# Nanobody variants against the KTSC domain

Target, the KTSC domain: MKRQKVLSPTIRSIGWSSDYNVLEVEFINNFIYQYYYITKSKYLNLMHSPSIETGLLYLGKIHPYRRVFP

Starting nanobody, numbered sequentially along its chain: EVQLVESGGGLVQPGGSLRLSCAASGFTISNDLMAWFRQAPGKEREGVSGINTGSGYTYYADSVKGRFTISSDNAKNTVYLQMNSLRPEDTAVYYCARYDFSDGATYRGDPKLYWGKGTLVTVSS

Structure prediction before any mutation:
């Protein structure tokens, strides 16, 4: 999945796949997580959030997520 | 062998209703991430609805909220999509899918899903 760098103290990059409705997040400690059932509107709202890390915490309370390994 | 078999598609008039079924075999539905996707002719595949069959939480694309309802009957090993107030824009092949985590927690690149073969829904006068 293609990811873009973001301005965040804990997140290095974020990607989103419309084909699978999956958000993929790479953290600065090199952990990679996938969040499932993420619609385009939720992805865009996250990327325009004043605090991406806070927005992601909220998504993780609602959406299932799983750590994936490089 | 995991298999997903969709049924319940057909021709329906605008404003009508259909219920799609996704019968699962090769695993027992218990704590699974399952979904419906659709693909209209000449368009990219899009997510329609999802369910966590363990927790019961459901997820919907904005375009179907209030009209479509996903559910599971774990005892029958089946996931359903109730489609009400159908519109011509809902015309598509509908696919049942299951996110595959069975080969461990290690994936690189795109997520792996099991897909059904699809069922055609046509909404037309």
């Amino acid at each position: 999945m293609k990811r873009q760098k973001v301005l965040s103290p804990t997140i290095r990059s974020i990607g989103w796949s419309s084909d699978y409705n999956v958000l993929e997040v790479e953290f600065i400690n090199n952990f990679i997580y996938q969040y499932y059932y993420i619609t385009k509107s939720k992805y865009l709202n996250l990327m325009h959030s004043p605090s991406i890390e806070t927005g992601l915490l909220y998504l993780g309370k609602i959406h299932p997520y799983r750590r994936v390994f490089p | 062998e995991v298999q997903l078999v969709e049924s319940g598609g057909g021709l329906v008039q605008p404003g009508g209703s259909l219920r799609l079924s996704c019968a699962a075999s090769g695993f027992t539905i218990s704590n699974d991430l399952m979904a419906w996707f659709r693909q209209a002719p000449g368009k990219e595949r899009e997510g329609v609805s999802g369910i966590n069959t363990g927790s019961g939480y459901t997820y919907y694309a904005d375009s179907v909220k209030g009209r479509f309802t996903i559910s599971s009957d774990n005892a029958k090993n089946t996931v359903y999509l109730q489609m009400n107030s159908l519109r011509p824009e809902d015309t598509a092949v509908y696919y049942c899918a299951r996110y595959d985590f069975s080969d461990g927690a290690t994936y690189r690149g795109d997520p792996k899903l099991y897909w059904g073969k699809g069922t055609l829904v046509t909404v037309s006068s």

All structures here were computed, and every verdict on binding rests on a predicted score for the interface rather than a measurement.

## CDR1 and CDR2 around target Tyr37

The first variant combined Leu33Tyr in CDR1 with Tyr59Leu in CDR2, and its predicted affinity was lower than that of the starting design. Leu33 had rested against target Tyr36, Tyr37 and Pro64. Tyr59 had covered target Tyr37, Ile62, His63 and Pro64 and hydrogen-bonded to the Ile62 backbone, which a leucine side chain cannot do. The variant could not be placed reliably, and neither replacement could be blamed alone.

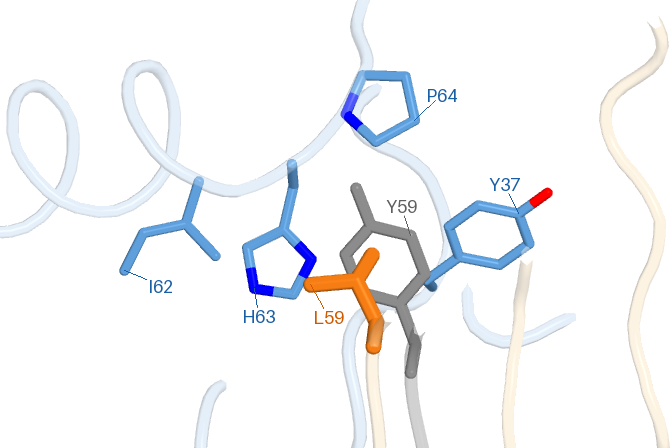
Tyr59Leu beside target Tyr37, Ile62, His63 and Pro64, with the old side chain in gray, the new one in orange and target residues in blue. Here and below, any dashes link polar atoms that lie close in one sampled model; the text goes by what most predictions agree on, which may be fewer bonds.

Met34Glu, in CDR1, also came out behind in the prediction. Met34 had bonded to target Tyr37 through its backbone, which glutamate shares, yet the model found no dependable pose. The new charge may have disturbed the nanobody's own packing.

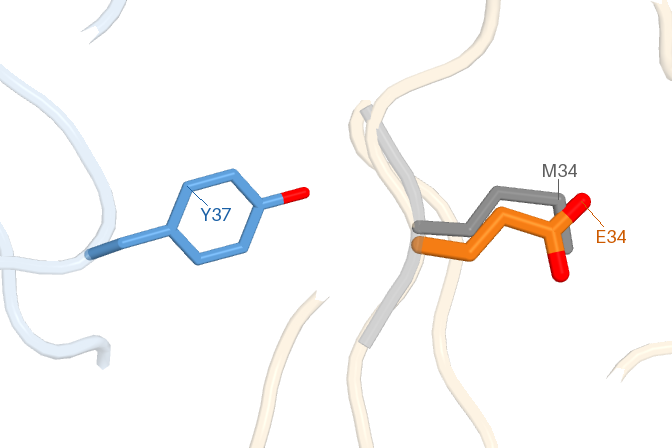
Met34Glu beside target Tyr37.

## CDR3 and nearby loops along the target's strands

Arg108Pro, in CDR3, was expected to enhance affinity. Arg108 had leaned on target Pro70, whereas the proline made no lasting contact. The gains appeared next door: the backbone of binder Thr106 bonded to target Gln34, and binder Tyr107 settled against target Glu24 and Ile32. Proline restricts the backbone, so it probably favored a loop shape that suited these strand residues. This variant became the running best.

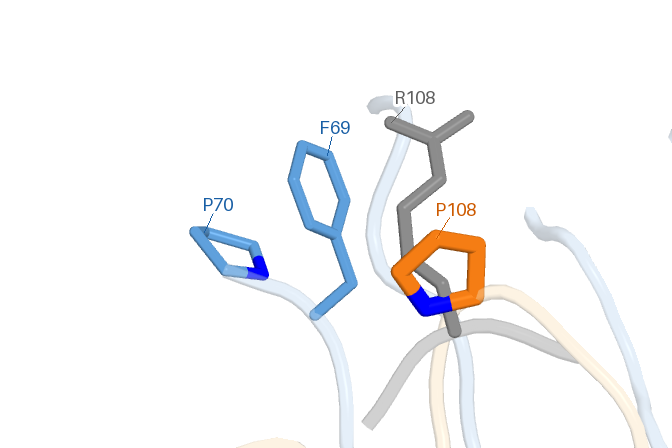
Arg108Pro near target Phe69 and Pro70.

Met34Phe in CDR1 together with Phe101Tyr in CDR3 was predicted to bind far worse than the running best. Phe34 kept the backbone bond to target Tyr37, while Tyr101 stayed against target Tyr36 and Arg66 and added a backbone bond to Arg66. However, binder Thr106 lost its bond to target Gln34, and binder Tyr107 left target Glu24. One or both replacements may have shifted CDR3.

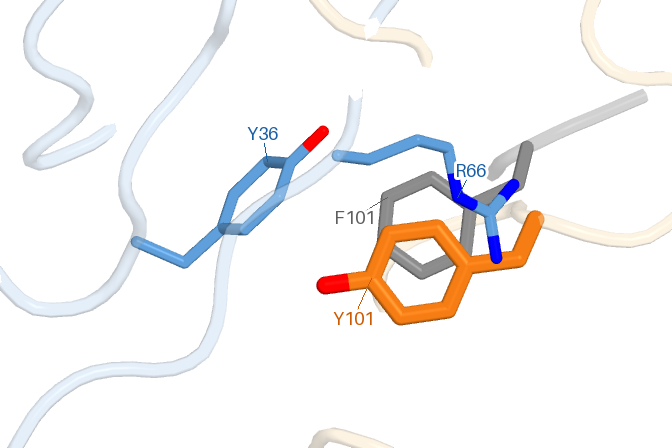
Phe101Tyr with target Tyr36 and Arg66.

A variant carrying Ala35Ser in CDR1 and Tyr57Trp in CDR2 was far inferior by the score. Ser35, like the alanine, only grazed target Tyr37, and Trp57 just brushed target Ile62, where the tyrosine had made no regular contact. The larger changes were in CDR3, which picked up contacts with target Val68 and Ile32 through Thr106 and Pro108 but lost all three gained with Arg108Pro. That exchange may have been the cost.

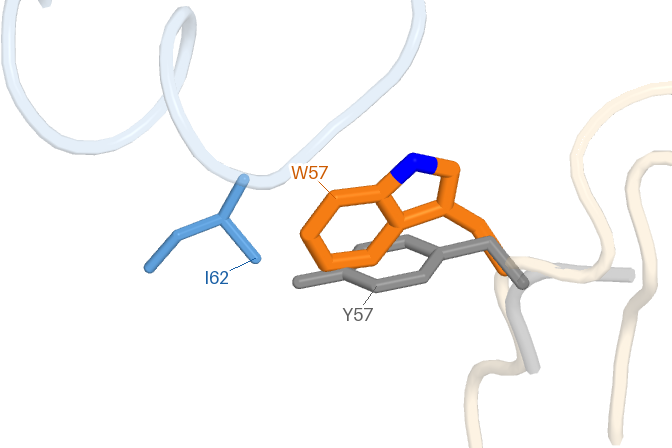
Tyr57Trp near target Ile62.

## The Tyr20 face and the Ile62 to Pro64 patch

Tyr99Val, in CDR3, was expected to reduce affinity sharply. Tyr99 had hydrogen-bonded to the backbone of target Tyr20 while lying against target Val22, Tyr36 and Tyr37. Valine has neither the reach nor the hydroxyl for this role, which probably explains why no trustworthy pose emerged.

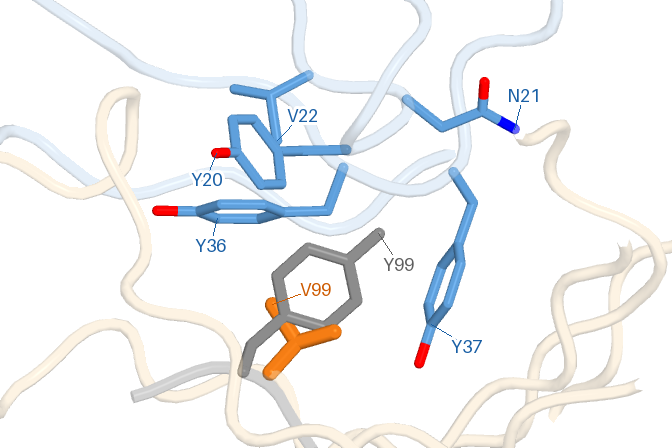
Tyr99Val laid onto the earlier design's pose, with target Tyr20, Val22, Tyr36 and Tyr37.

With Asp110Gln, also in CDR3, predicted affinity was much lower. The longer, neutral glutamine still touched target Tyr20, but binder Pro111 traded target Met1 and Tyr20 for Tyr36. Framework Arg45 also lost its hydrogen bond to the backbone of target Asp19. The short, charged aspartate may have helped hold this stretch in position.

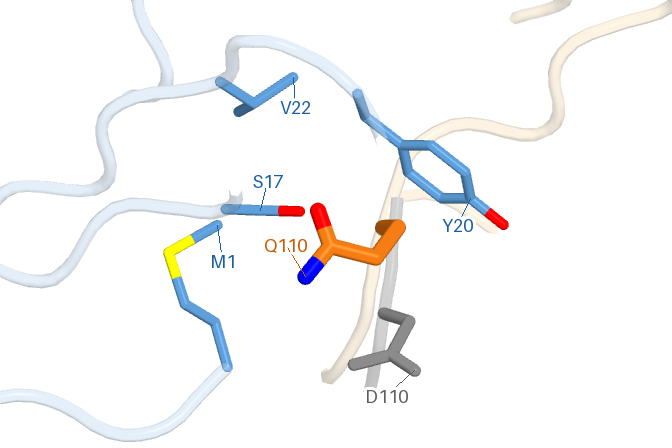
Asp110Gln with target Met1, Tyr20 and Val22.

Tyr59Trp in CDR2, paired with Thr106Tyr in CDR3, came out far behind in the prediction. Trp59 retained the tyrosine's contacts, including the bond to the target Ile62 backbone. Tyr106 lay against target Val68 but gave up the backbone bond to Gln34, while framework Gly47 gained one to target Asn21. The lost bond was a plausible cause, although neither replacement was tested alone.

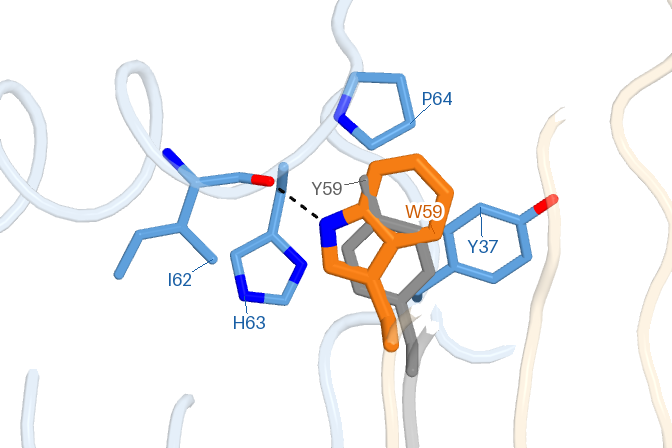
Tyr59Trp with target Tyr37, Ile62, His63 and Pro64.

## CDR3 between target Arg66 and Tyr20

Phe101Leu was superior by the score. Leucine preserved the contacts with target Tyr36 and Arg66, and its backbone added a hydrogen bond to Arg66. Tyr101 had made the same bond in a variant that fared poorly, so the bond alone was no guarantee. The smaller hydrophobic side chain may have fitted more easily. This variant became the running best, carrying Pro108 and Leu101.

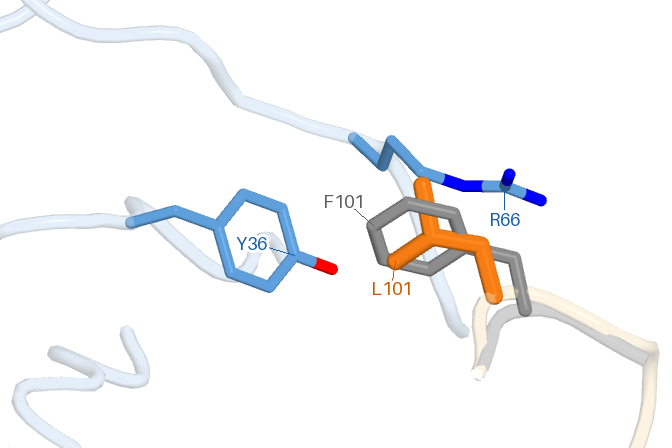
Phe101Leu with target Tyr36 and Arg66.

The CDR3 pair Tyr107Lys and Pro111Leu was predicted to bind much worse than that design. Tyr107 had spread across target Glu24, Ile32, Val68 and Phe69, whereas Lys107 made only a backbone bond to Gln34. Pro111 had nestled against target Met1, Tyr20 and Val22, but Leu111 met Tyr36 instead. Both positions gave up their packing, so their effects could not be separated.

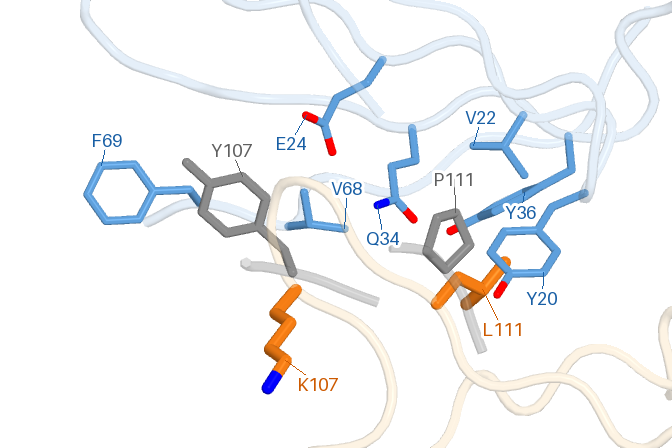
Tyr107Lys and Pro111Leu with target Tyr20, Val22, Glu24, Gln34, Tyr36, Val68 and Phe69.

Pro111Tyr alone was expected to reduce affinity greatly. The proline's contacts with target Met1, Tyr20 and Val22 gave way to an uncertain pose. A large aromatic side chain probably could not substitute for a compact ring that also constrained the loop.

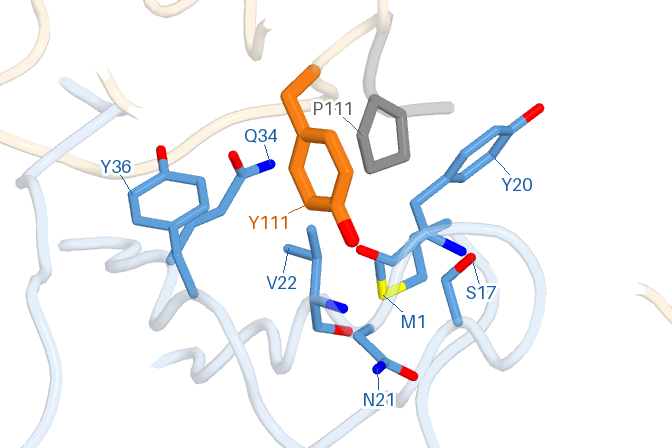
Pro111Tyr laid onto the earlier design's pose, with target Met1, Tyr20, Val22 and Tyr36.

## The surface around target Tyr36 and Tyr37

For Leu33Phe, in CDR1, predicted affinity was far lower. Phenylalanine still reached target Tyr37 and Pro64 but lost Tyr36, and the nanobody took up a different pose. Since both side chains are hydrophobic, shape was the likely problem: branched leucine seemed to fit where a larger, flat ring did not.

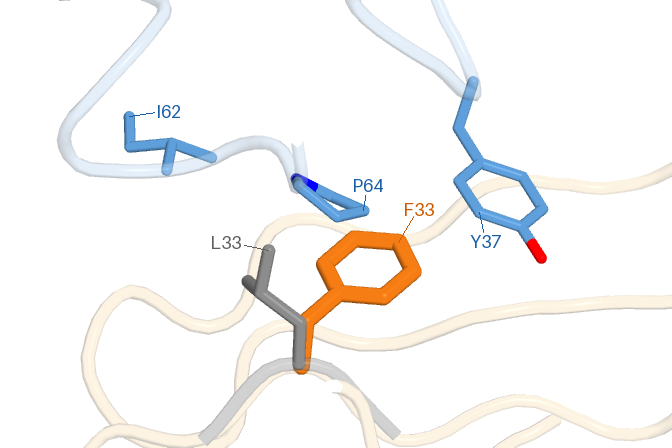
Leu33Phe with target Tyr37, Ile62 and Pro64, the old binder laid onto the new pose.

Tyr99Phe, in CDR3, came out far behind in the prediction. This replacement removed only the hydroxyl that had bonded to the backbone of target Tyr20. Although a ring remained available for target Val22, Tyr36 and Tyr37, the complex could no longer be modelled with confidence. That suggested the hydrogen bond was a key anchor.

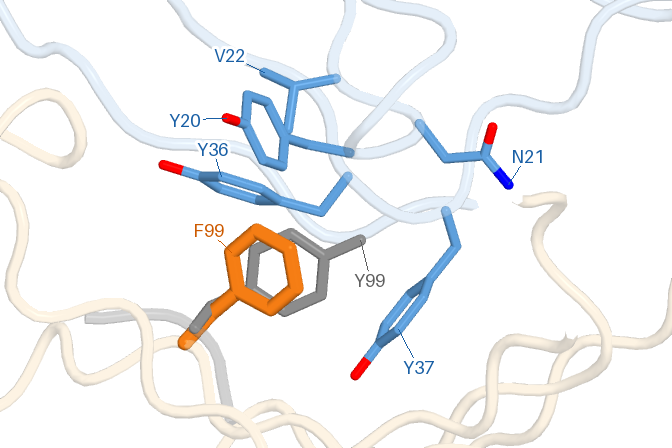
Tyr99Phe laid onto the earlier design's pose, with target Tyr20, Val22, Tyr36 and Tyr37.

Combining Tyr99Asp with Tyr107Asn in CDR3 gave a variant that was far inferior by the score. Two rings were removed, one from beside target Val22, Tyr36 and Tyr37 and the other from Glu24, Ile32, Val68 and Phe69, and no reliable pose remained. Aspartate is polar but probably too short to reproduce the bond to target Tyr20. The earlier results at position 99 made it the likelier cause.

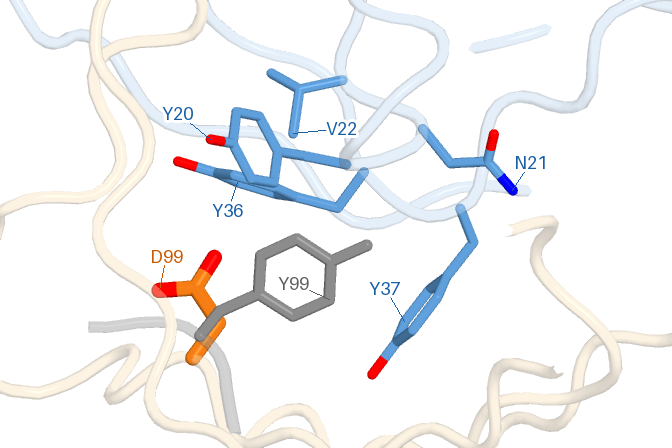
Tyr99Asp laid onto the earlier design's pose, with target Tyr20, Val22, Tyr36 and Tyr37.

Tyr59Arg, in CDR2, was predicted to bind far worse. Arginine can donate hydrogen bonds, but it is flexible and charged, and probably a poor substitute for a ring lying across target Tyr37, Ile62, His63 and Pro64. The model could not settle on a pose, showing that a change at position 59 alone could upset the predicted complex.

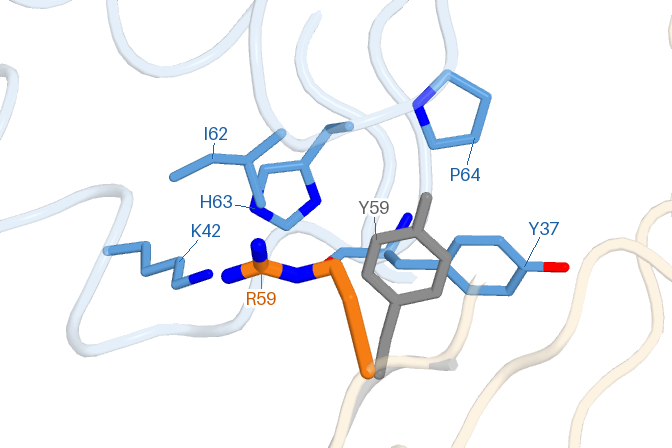
Tyr59Arg laid onto the earlier design's pose, with target Tyr37, Lys42, Ile62, His63 and Pro64.

Leu33Gly in CDR1 with Tyr59Val in CDR2 was expected to reduce affinity by a wide margin. Both original side chains had touched target Tyr37 and Pro64. Shrinking them presumably left that shared patch uncovered, and valine could not bond to the target Ile62 backbone. The variant's placement was again uncertain.

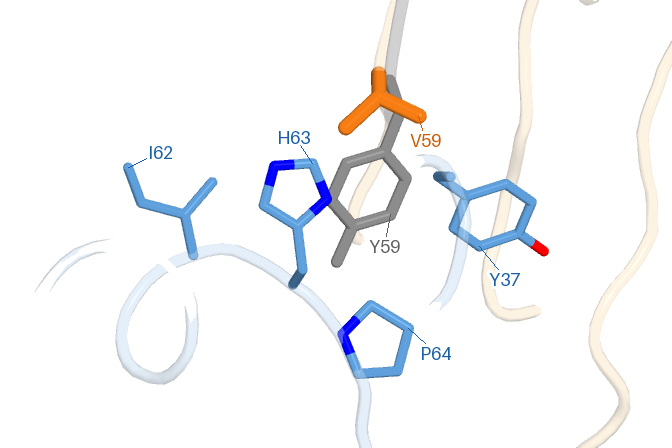
Tyr59Val laid onto the earlier design's pose, with target Tyr37, Ile62, His63 and Pro64.

## CDR3 beside target Gln34

Tyr57Asn in CDR2 with Tyr107Gly in CDR3 came out ahead in the prediction. Neither residue at position 57 held a contact with the target. Gly107 gave up the ring's contacts with target Glu24, Ile32, Val68 and Phe69 and made a backbone bond to Gln34. Binder Tyr99 also lost touch with target Val22, and framework Glu44 came close to the like-charged target Asp19.

These contacts did not readily explain the gain. Glycine may have let the loop lie closer to the strands, but Lys107 had made the same bond in a poorly scoring variant, and Asn57 may have contributed. Both replacements were carried into the new running best.

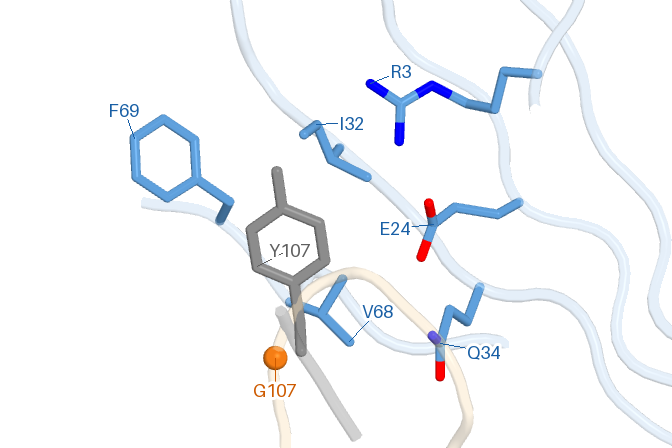
Tyr107Gly with target Glu24, Ile32, Gln34, Val68 and Phe69.

With Pro111Phe, predicted affinity was much lower than that of the running best. Phenylalanine kept the proline's contacts with target Tyr20 and Val22 and added Met1 and Gln34. However, binder Gly109 lost its backbone bond to target Gln34, and binder Asp110 left target Tyr20. Framework Glu44 moved away from target Asp19, but any relief was evidently insufficient. The larger ring probably gained its contacts by displacing the loop.

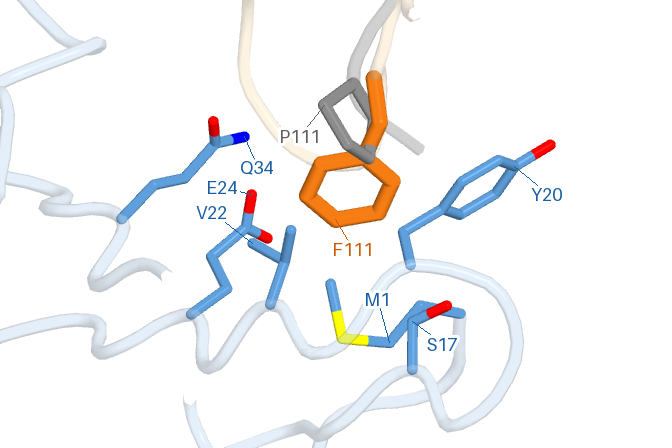
Pro111Phe with target Met1, Tyr20, Val22, Glu24 and Gln34.

## The whole interface

The best design carried Tyr57Asn, Phe101Leu, Tyr107Gly and Arg108Pro. It was predicted to bind far better than the starting nanobody, with a confidently modelled interface.

Its sequence: EVQLVESGGGLVQPGGSLRLSCAASGFTISNDLMAWFRQAPGKEREGVSGINTGSGNTYYADSVKGRFTISSDNAKNTVYLQMNSLRPEDTAVYYCARYDLSDGATGPGDPKLYWGKGTLVTVSS

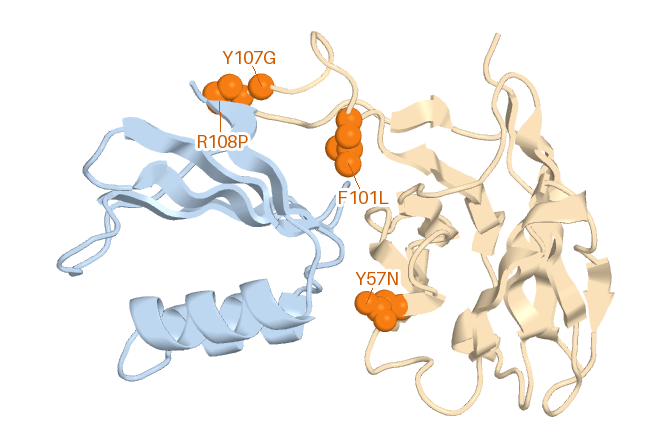
The final complex, with the target in pale blue, the binder in pale orange and the side chains that differ from the start as orange spheres.

## What this target wants from a binder

The predictions favored keeping three binder side chains around target Tyr37. Position 99 called for tyrosine, with a ring for target Tyr36 and Tyr37 and a hydroxyl for the Tyr20 backbone. Tyrosine also did best at 59, covering target Ile62 to Pro64, and leucine did best at 33. Nearby, leucine at 101 suited target Tyr36 and Arg66 better than phenylalanine.

Along the target's strands, the predictions favored a CDR3 rich in glycine and proline. In the best design, the backbones of Gly107 and Gly109 bonded to target Gln34, Gly109 also bonded to Glu24, and Pro108 lay against target Ile32, Val68 and Phe69. Asp110 and Pro111 were best retained, meeting target Tyr20 alongside binder Phe37, Leu113 and Trp115, which were never varied.

The predictions disfavored removing the hydroxyl at 99, placing a charge at 34 or 59, substituting glutamine at 110, and introducing an aromatic ring at 33 or 111. Added bulk and extra contacts were poor guides, and the favored designs appeared instead to keep the anchors while letting CDR3 fit closely against the target.